# Side-chain replacements in a minibinder against a Bacteroidota N-acetyltransferase domain

The site on this N-acetyltransferase domain-containing protein from Bacteroidota posed a problem of mixed chemistry. Its helices presented glycine, alanine and leucine, which offer little side-chain hydrogen bonding, while histidines and charged residues lay close by. A binder had to cover nonpolar surface while accommodating polar groups that are costly to remove from water.

Target sequence: MDNLHYRTMRAGDQEVVKGMILAFYEEAGGGEFMNAGMVERTFEQLARHPDYGSVVVFEAAGRIIGYALLINFWSNEYGGIVLNIDELYVVPDRRGGGVGTAFIGHLAAGHLGDFAALKLEVLPYNRRALRLYQKLGFEKSDRDFLMRVKPWEGRPQP

Starting 87-residue minibinder: RTRVRVRFRDDGEVVTIESTALLNTFQRSSGATLYVFEAEDEDGDTYLAFVSVKDDTGRVSDVLVIRQSDGVAFEDENIDVVFLDEQ

Computed backbone of the complex, before any changes:
Amino acid sequence: MDNLHYRTMRAGDQEVVKGMILAFYEEAGGGEFMNAGMVERTFEQLARHPDYGSVVVFEAAGRIIGYALLINFWSNEYGGIVLNIDELYVVPDRRGGGVGTAFIGHLAAGHLGDFAALKLEVLPYNRRALRLYQKLGFEKSDRDFLMRVKPWEGRPQP
Amino acid sequence: RTRVRVRFRDDGEVVTIESTALLNTFQRSSGATLYVFEAEDEDGDTYLAFVSVKDDTGRVSDVLVIRQSDGVAFEDENIDVVFLDEQ
Repeated sequence: MDNLHYRTMRAGDQEVVKGMILAFYEEAGGGEFMNAGMVERTFEQLARHPDYGSVVVFEAAGRIIGYALLINFWSNEYGGIVLNIDELYVVPDRRGGGVGTAFIGHLAAGHLGDFAALKLEVLPYNRRALRLYQKLGFEKSDRDFLMRVKPWEGRPQP
Repeated sequence: RTRVRVRFRDDGEVVTIESTALLNTFQRSSGATLYVFEAEDEDGDTYLAFVSVKDDTGRVSDVLVIRQSDGVAFEDENIDVVFLDEQ
């Protein structure tokens, strides 16, 4: 009941959001491959290159209760900007109440800018979220996602 | 289709919302069109309504309503949808 709203992260939010990003990776099983320095580098990159994307904070009653990391790109196939929800996190005590789904609905409504497509990744075990995202218009890709990672300074080594 | 009325239940109470704007449309690969409406109830509380309509039959195939104040979603199969465009 606390007036949920979405806004771009401000400099004063960075410590809270950094903590949430670290928690996001810890929960996903990749926490050993994410650290504060990597998060700070991402914030610096988005500040210098706002066309790369942004961090949106979810706020209720003056409390940040989650975030989304949008990493956007131009798509020749769709003829425009793809809004890519790269990370989506809601604090544990607010999960199951619809905050994440409502954020995605907010994007789909055009409230955070125009787009040619929305993109997200969902783990297959999250069946309720997948069903709700399909009601929001998402369709499963018929293509594999392949990644070849180049080593870089600052990335934790095996 | 640019106007809609939706009725759904919120904890047993019937809520009626009417669109104030058609915000977006998306063509689905399944042969349906998804309409995204902004809407209000009689108290002025705002909602988003996502309504999928089968292109071949004109029938509503799926509905999701989101109350914007708290993000609560309503997806009951008994949600009633009426398009108000034709006079």

All structures and effects described here were computed, and none was confirmed by experiment. Each mutant carried a single replacement in the template, meaning the best design up to that point.

## F50T

F50T likely made the binder looser than the template. On strand 4, the binder's F50 had packed against target G105, A108 and L136, whereas threonine only grazed K135 and L136. Binder L34 gained contact with target L136, but this apparently could not make up for a large ring lying across small helical residues.

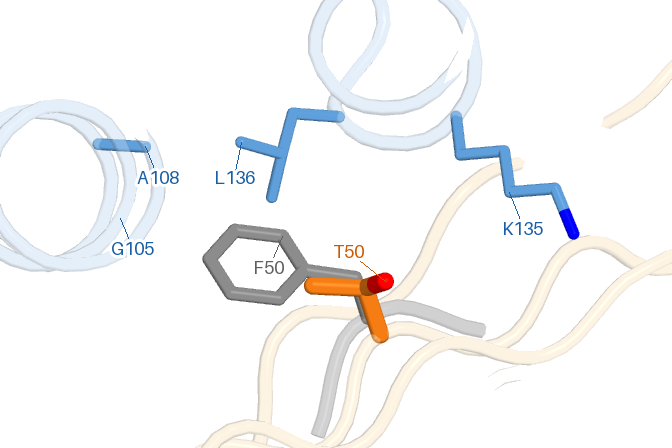
F50T beside target G105, A108, K135 and L136, with the old side chain in gray, the new one in orange and target residues in blue. Dashes in these pictures mark polar contacts in a single prediction; only those that persist from model to model count as bonds in the text.

## D62P

Given D62P, the mutant was expected to roughly equal the template in binding. Proline on strand 5 preserved packing against target K135 but gave up the aspartate's salt bridge to it. Binder E75 switched from packing on that lysine to pairing with its charge, which may have offset the loss.

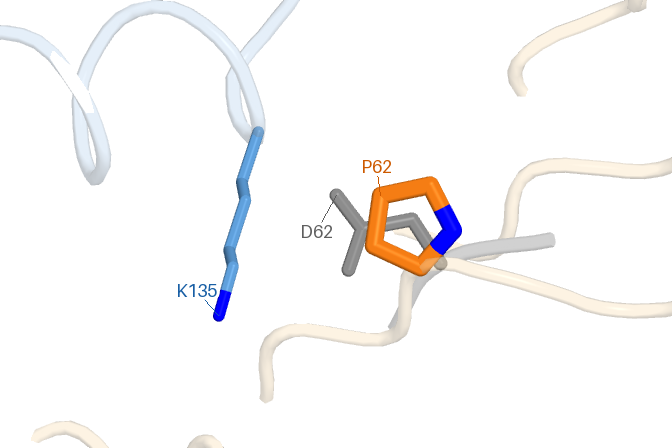
D62P shown with target K135.

## R28K

R28K registered as a neutral replacement for predicted binding. The arginine on binder strand 2 had donated a hydrogen bond to the backbone of target Q134, while the shorter lysine merely brushed Q134, G137 and E139. That bond therefore appeared to contribute little.

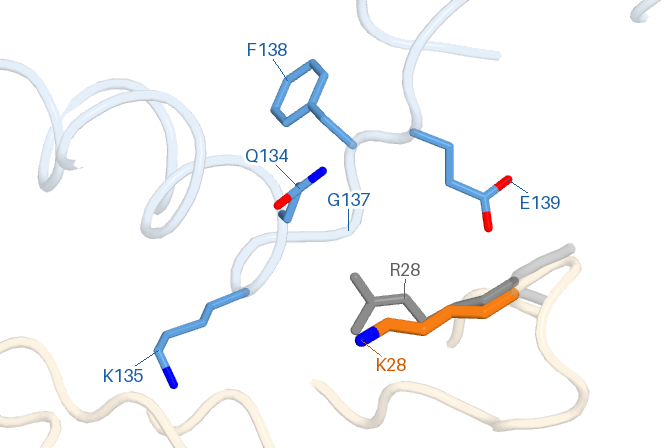
R28K near target Q134, K135, G137, F138 and E139.

## L64E

Where L64E was made, predicted affinity fell sharply. The leucine on binder strand 5 had packed against target K135 and L136. With glutamate, the complex could not be modelled reliably, so no new contacts could be assigned. Burying a carboxylate against leucine was a plausible cause, even with a lysine nearby.

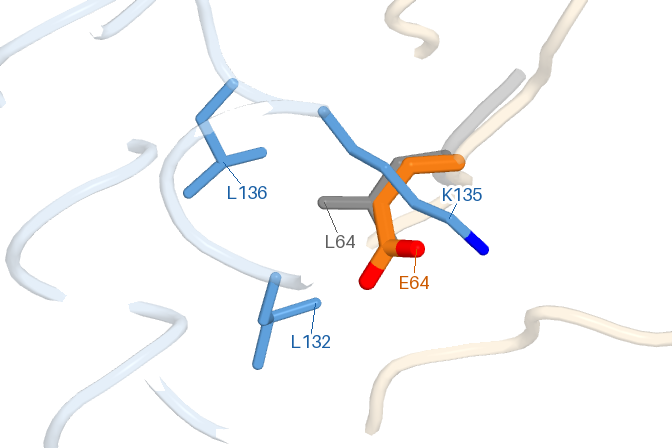
L64E with target L132, K135 and L136.

## L48Y

L48Y likely left the binder neither tighter nor looser. On strand 4, leucine had packed against target A109. Tyrosine also reached G105, H106 and H111 and hydrogen-bonded to the histidines, while binder L23 lost its contact with target H111. That loss, or the cost of desolvating polar groups, may have cancelled the benefit of wider contact.

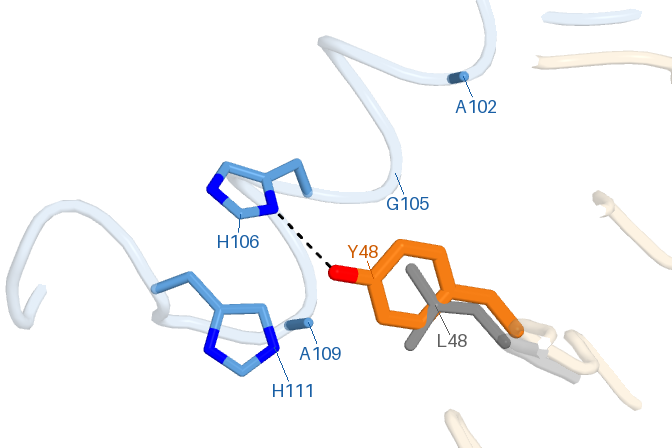
L48Y among target A102, G105, H106, A109 and H111.

## R28L

With R28L, binding was expected to match that of the template. Leucine could not form the arginine's hydrogen bond to the backbone of target Q134 and made only glancing contact with G137 and E139. Together with R28K, this suggested that neither the bond nor a positive charge was required here.

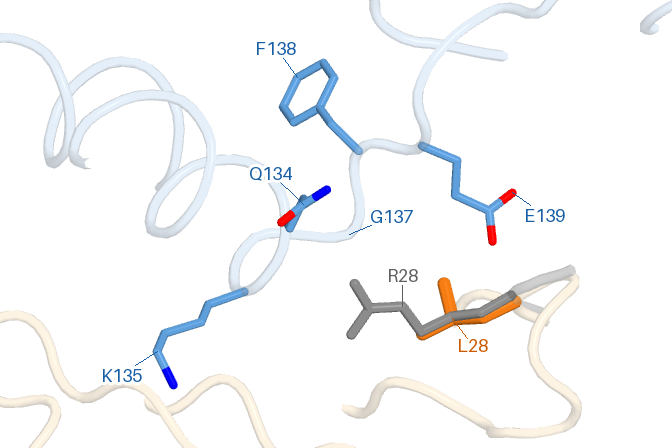
R28L near target Q134, K135, G137, F138 and E139.

## L34Y

L34Y amounted to a downgrade in modelled binding. The leucine on binder strand 3 had only skimmed target K135, L136 and G137, whereas tyrosine packed on L136 and G137 and hydrogen-bonded to the Q134 backbone.

Its neighbours rearranged: binder R28 exchanged its own bond to target Q134 for packing and a salt bridge with E139, and binder F26 moved from target F115 to G137. The larger ring may have crowded this region, although the contacts alone did not explain the decline.

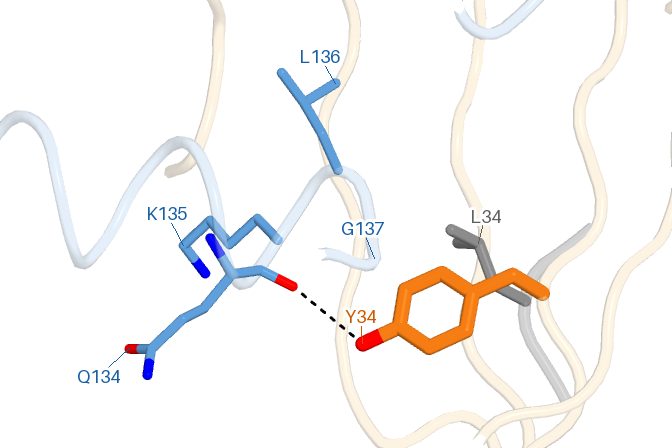
L34Y beside target Q134, K135, L136 and G137.

## S30E

On introduction of S30E, computed affinity was essentially preserved. The serine, in a binder loop, had scarcely met target E139. Glutamate brought a like charge close to that residue, and binder L23 lost its packing on target A109. Water around the loop may have screened the repulsion.

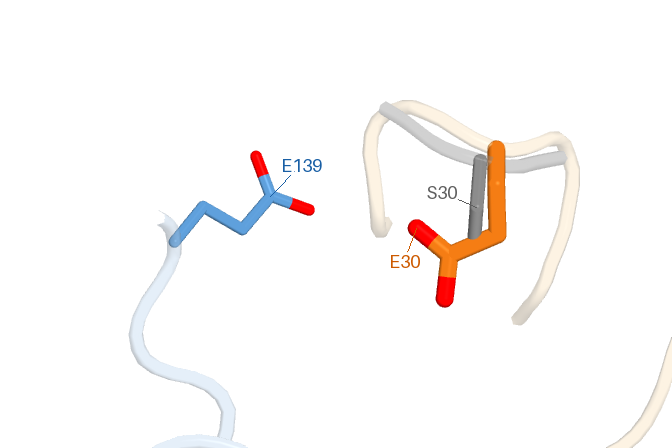
S30E shown with target E139.

## Q68L

Q68L likely made the binder tighter than the template. The glutamine, in the loop after binder strand 5, had lain at the margins of target L4, H106 and H111, while leucine packed against H106. A histidine ring can accept nonpolar contact, and leucine probably covered it at a lower desolvation cost than an amide would. This mutant became the template.

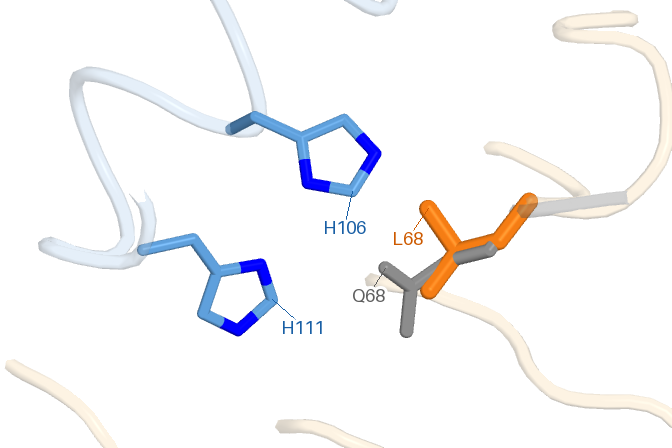
Q68L beside target H106 and H111.

## S29K

The S29K mutant was expected to bind about as well as the Q68L template. In the loop after strand 2, binder S29 had hydrogen-bonded to target E139 through both backbone and side chain. Lysine kept the backbone bond and packed against E139 without forming a salt bridge, in what appeared to be an even exchange.

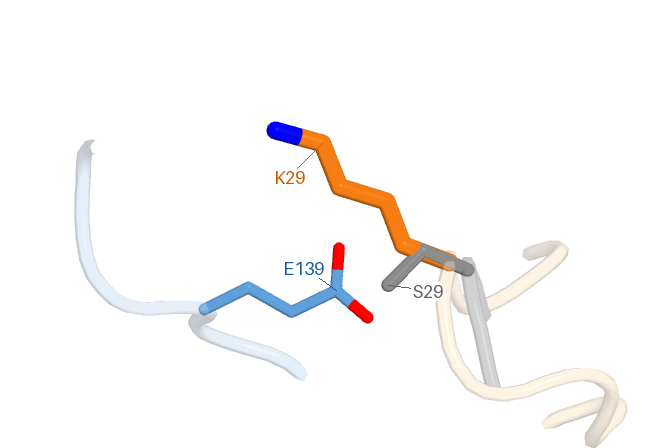
S29K shown with target E139.

## R67P

R67P represented a severe downgrade in predicted binding. Neither arginine nor proline at this strand 5 position contacted the target consistently, and the only noted change, binder V72 packing on target G97, did not account for the result. Proline lacks an amide hydrogen and restricts backbone geometry, so it may have distorted the strand between binder I66 and L68.

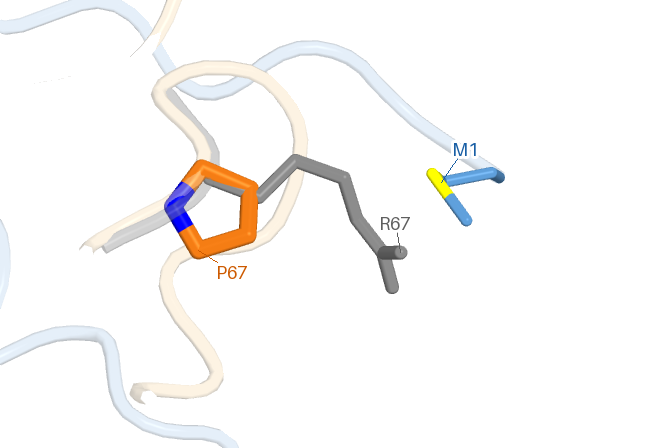
R67P shown with target M1.

## F26K

Where F26K was made, modelled affinity climbed. The phenylalanine on binder strand 2 had packed against target F115, whereas lysine lay along G137 and formed a salt bridge with E139. Binder L48 also gained contact with target H111, and binder R28 lost a hydrogen bond to the target K135 backbone.

Lysine seemed suited to this position because its methylene chain could cover glycine while its amine reached the carboxylate. The mutant, carrying both Q68L and F26K, became the template.

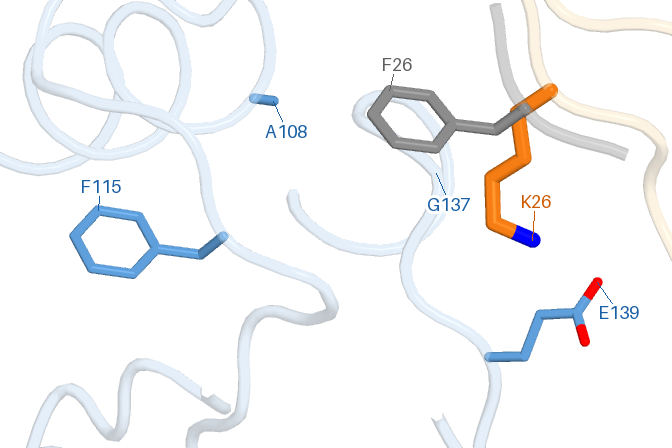
F26K among target A108, F115, G137 and E139.

## E75D

E75D likely made the binder neither tighter nor looser than the new template. The glutamate, in a binder loop, had formed a salt bridge with target R128 and packed on K135. Aspartate, shorter by a methylene, retained only faint contact with K135, suggesting that the ion pair had added little.

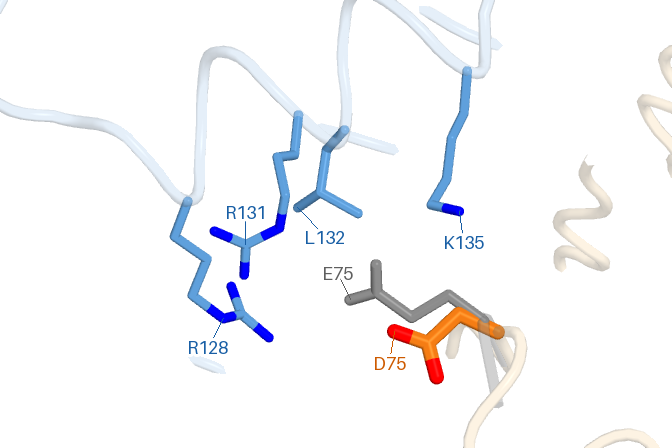
E75D near target R128, R131, L132 and K135.

## S19T

Given S19T, the mutant was expected to stay level with the template in binding. Neither residue at this position on binder strand 2 made lasting contact with the target, so the added methyl group presumably had no bearing on the interface.

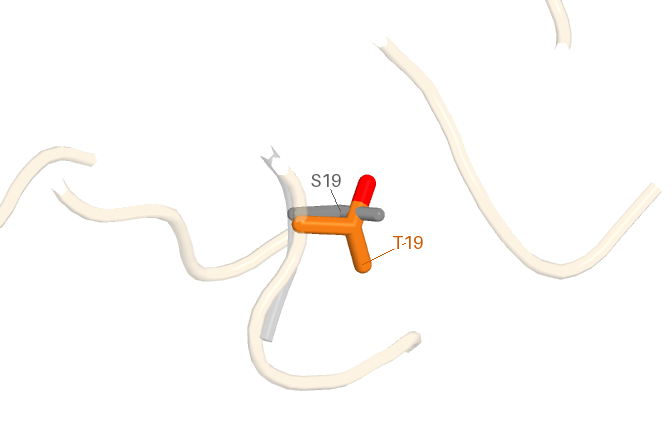
S19T, with no target residue close enough to be drawn.

## V72A

V72A counted as neutral for computed binding. Valine on binder strand 6 had only just reached target G97, and alanine did the same. Trimming the side chain apparently removed little useful packing.

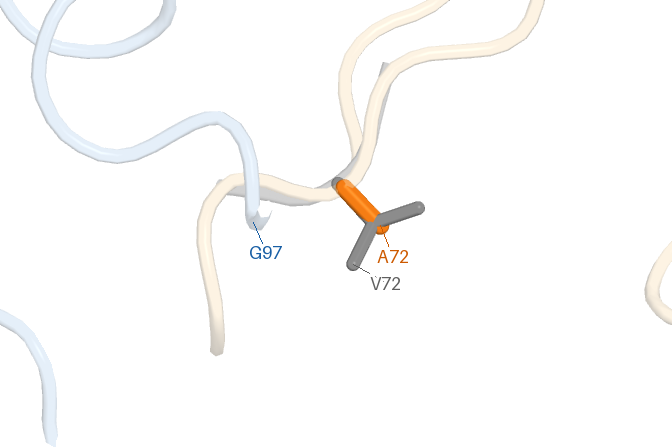
V72A shown with target G97.

## I66E

With I66E, predicted affinity dropped steeply. Glutamate on binder strand 5 still packed against target A102, as isoleucine had, but binder L48 lost contact with target G105 and H111, and binder L68 with target H106. Alanine offered no partner for a carboxylate, and accommodating the charge may have loosened the adjoining packing.

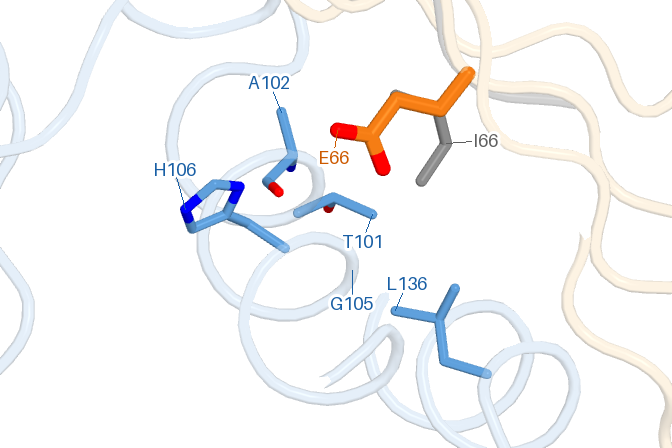
I66E among target T101, A102, G105, H106 and L136.

## V4A

V4A likely left binding strength about where it was. On binder strand 1, neither valine nor alanine engaged the target steadily, and the modelled fold seemed to tolerate the smaller side chain.

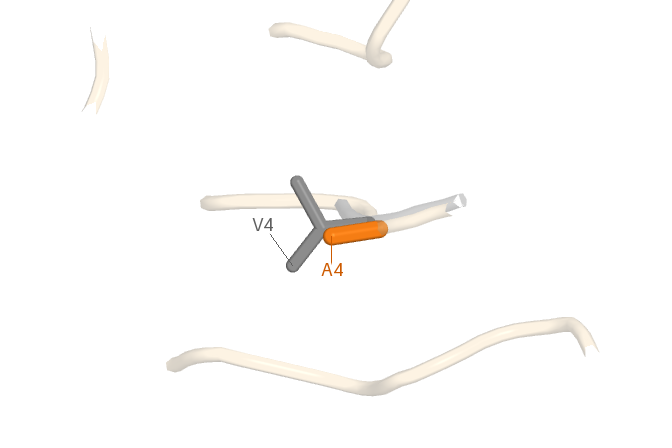
V4A, with no target residue near enough to be drawn.

## E40V

The E40V mutant was expected to equal the template in binding. This position on binder strand 3 had no persistent target contact with either residue, which was consistent with the loss of charge having little effect.

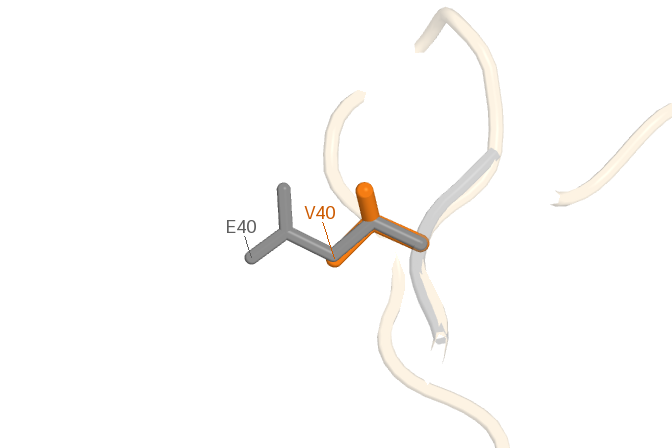
E40V, with no target residue close enough to be shown.

## The resulting design

The best design carried Q68L and F26K. It was predicted to bind far better than the starting minibinder, and its interface was modelled with confidence.

Final sequence: RTRVRVRFRDDGEVVTIESTALLNTKQRSSGATLYVFEAEDEDGDTYLAFVSVKDDTGRVSDVLVIRLSDGVAFEDENIDVVFLDEQ

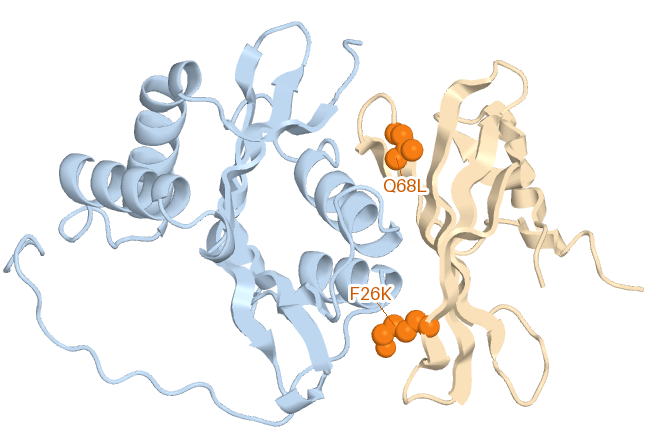
The final complex, with the target in pale blue, the binder in pale orange and the side chains that differ from the start as orange spheres.

## What the target favored

The predictions favored a nonpolar centre: a large ring at binder position 50 over target G105, A108 and L136, leucine at 64 against K135 and L136, and isoleucine at 66 against A102. Around it, they preferred leucine to glutamine at binder position 68, on target H106, and lysine to phenylalanine at 26, where it reached target E139. Binder position 48 accepted leucine or tyrosine against target A109.

Binder L23 and V36 also packed on target A109, and binder N24 and S69 hydrogen-bonded to the target backbone, but these positions were not varied. The polar side-chain contacts of binder R28, S29, D62 and E75 could each be given up at little predicted cost.

The predictions argued most strongly against glutamate at binder positions 64 and 66 and proline at 67, and also against threonine at 50 and tyrosine at 34. Additional contacts did not in themselves improve modelled binding, which appeared to depend on matching each side chain to its local surface while keeping the nonpolar centre intact.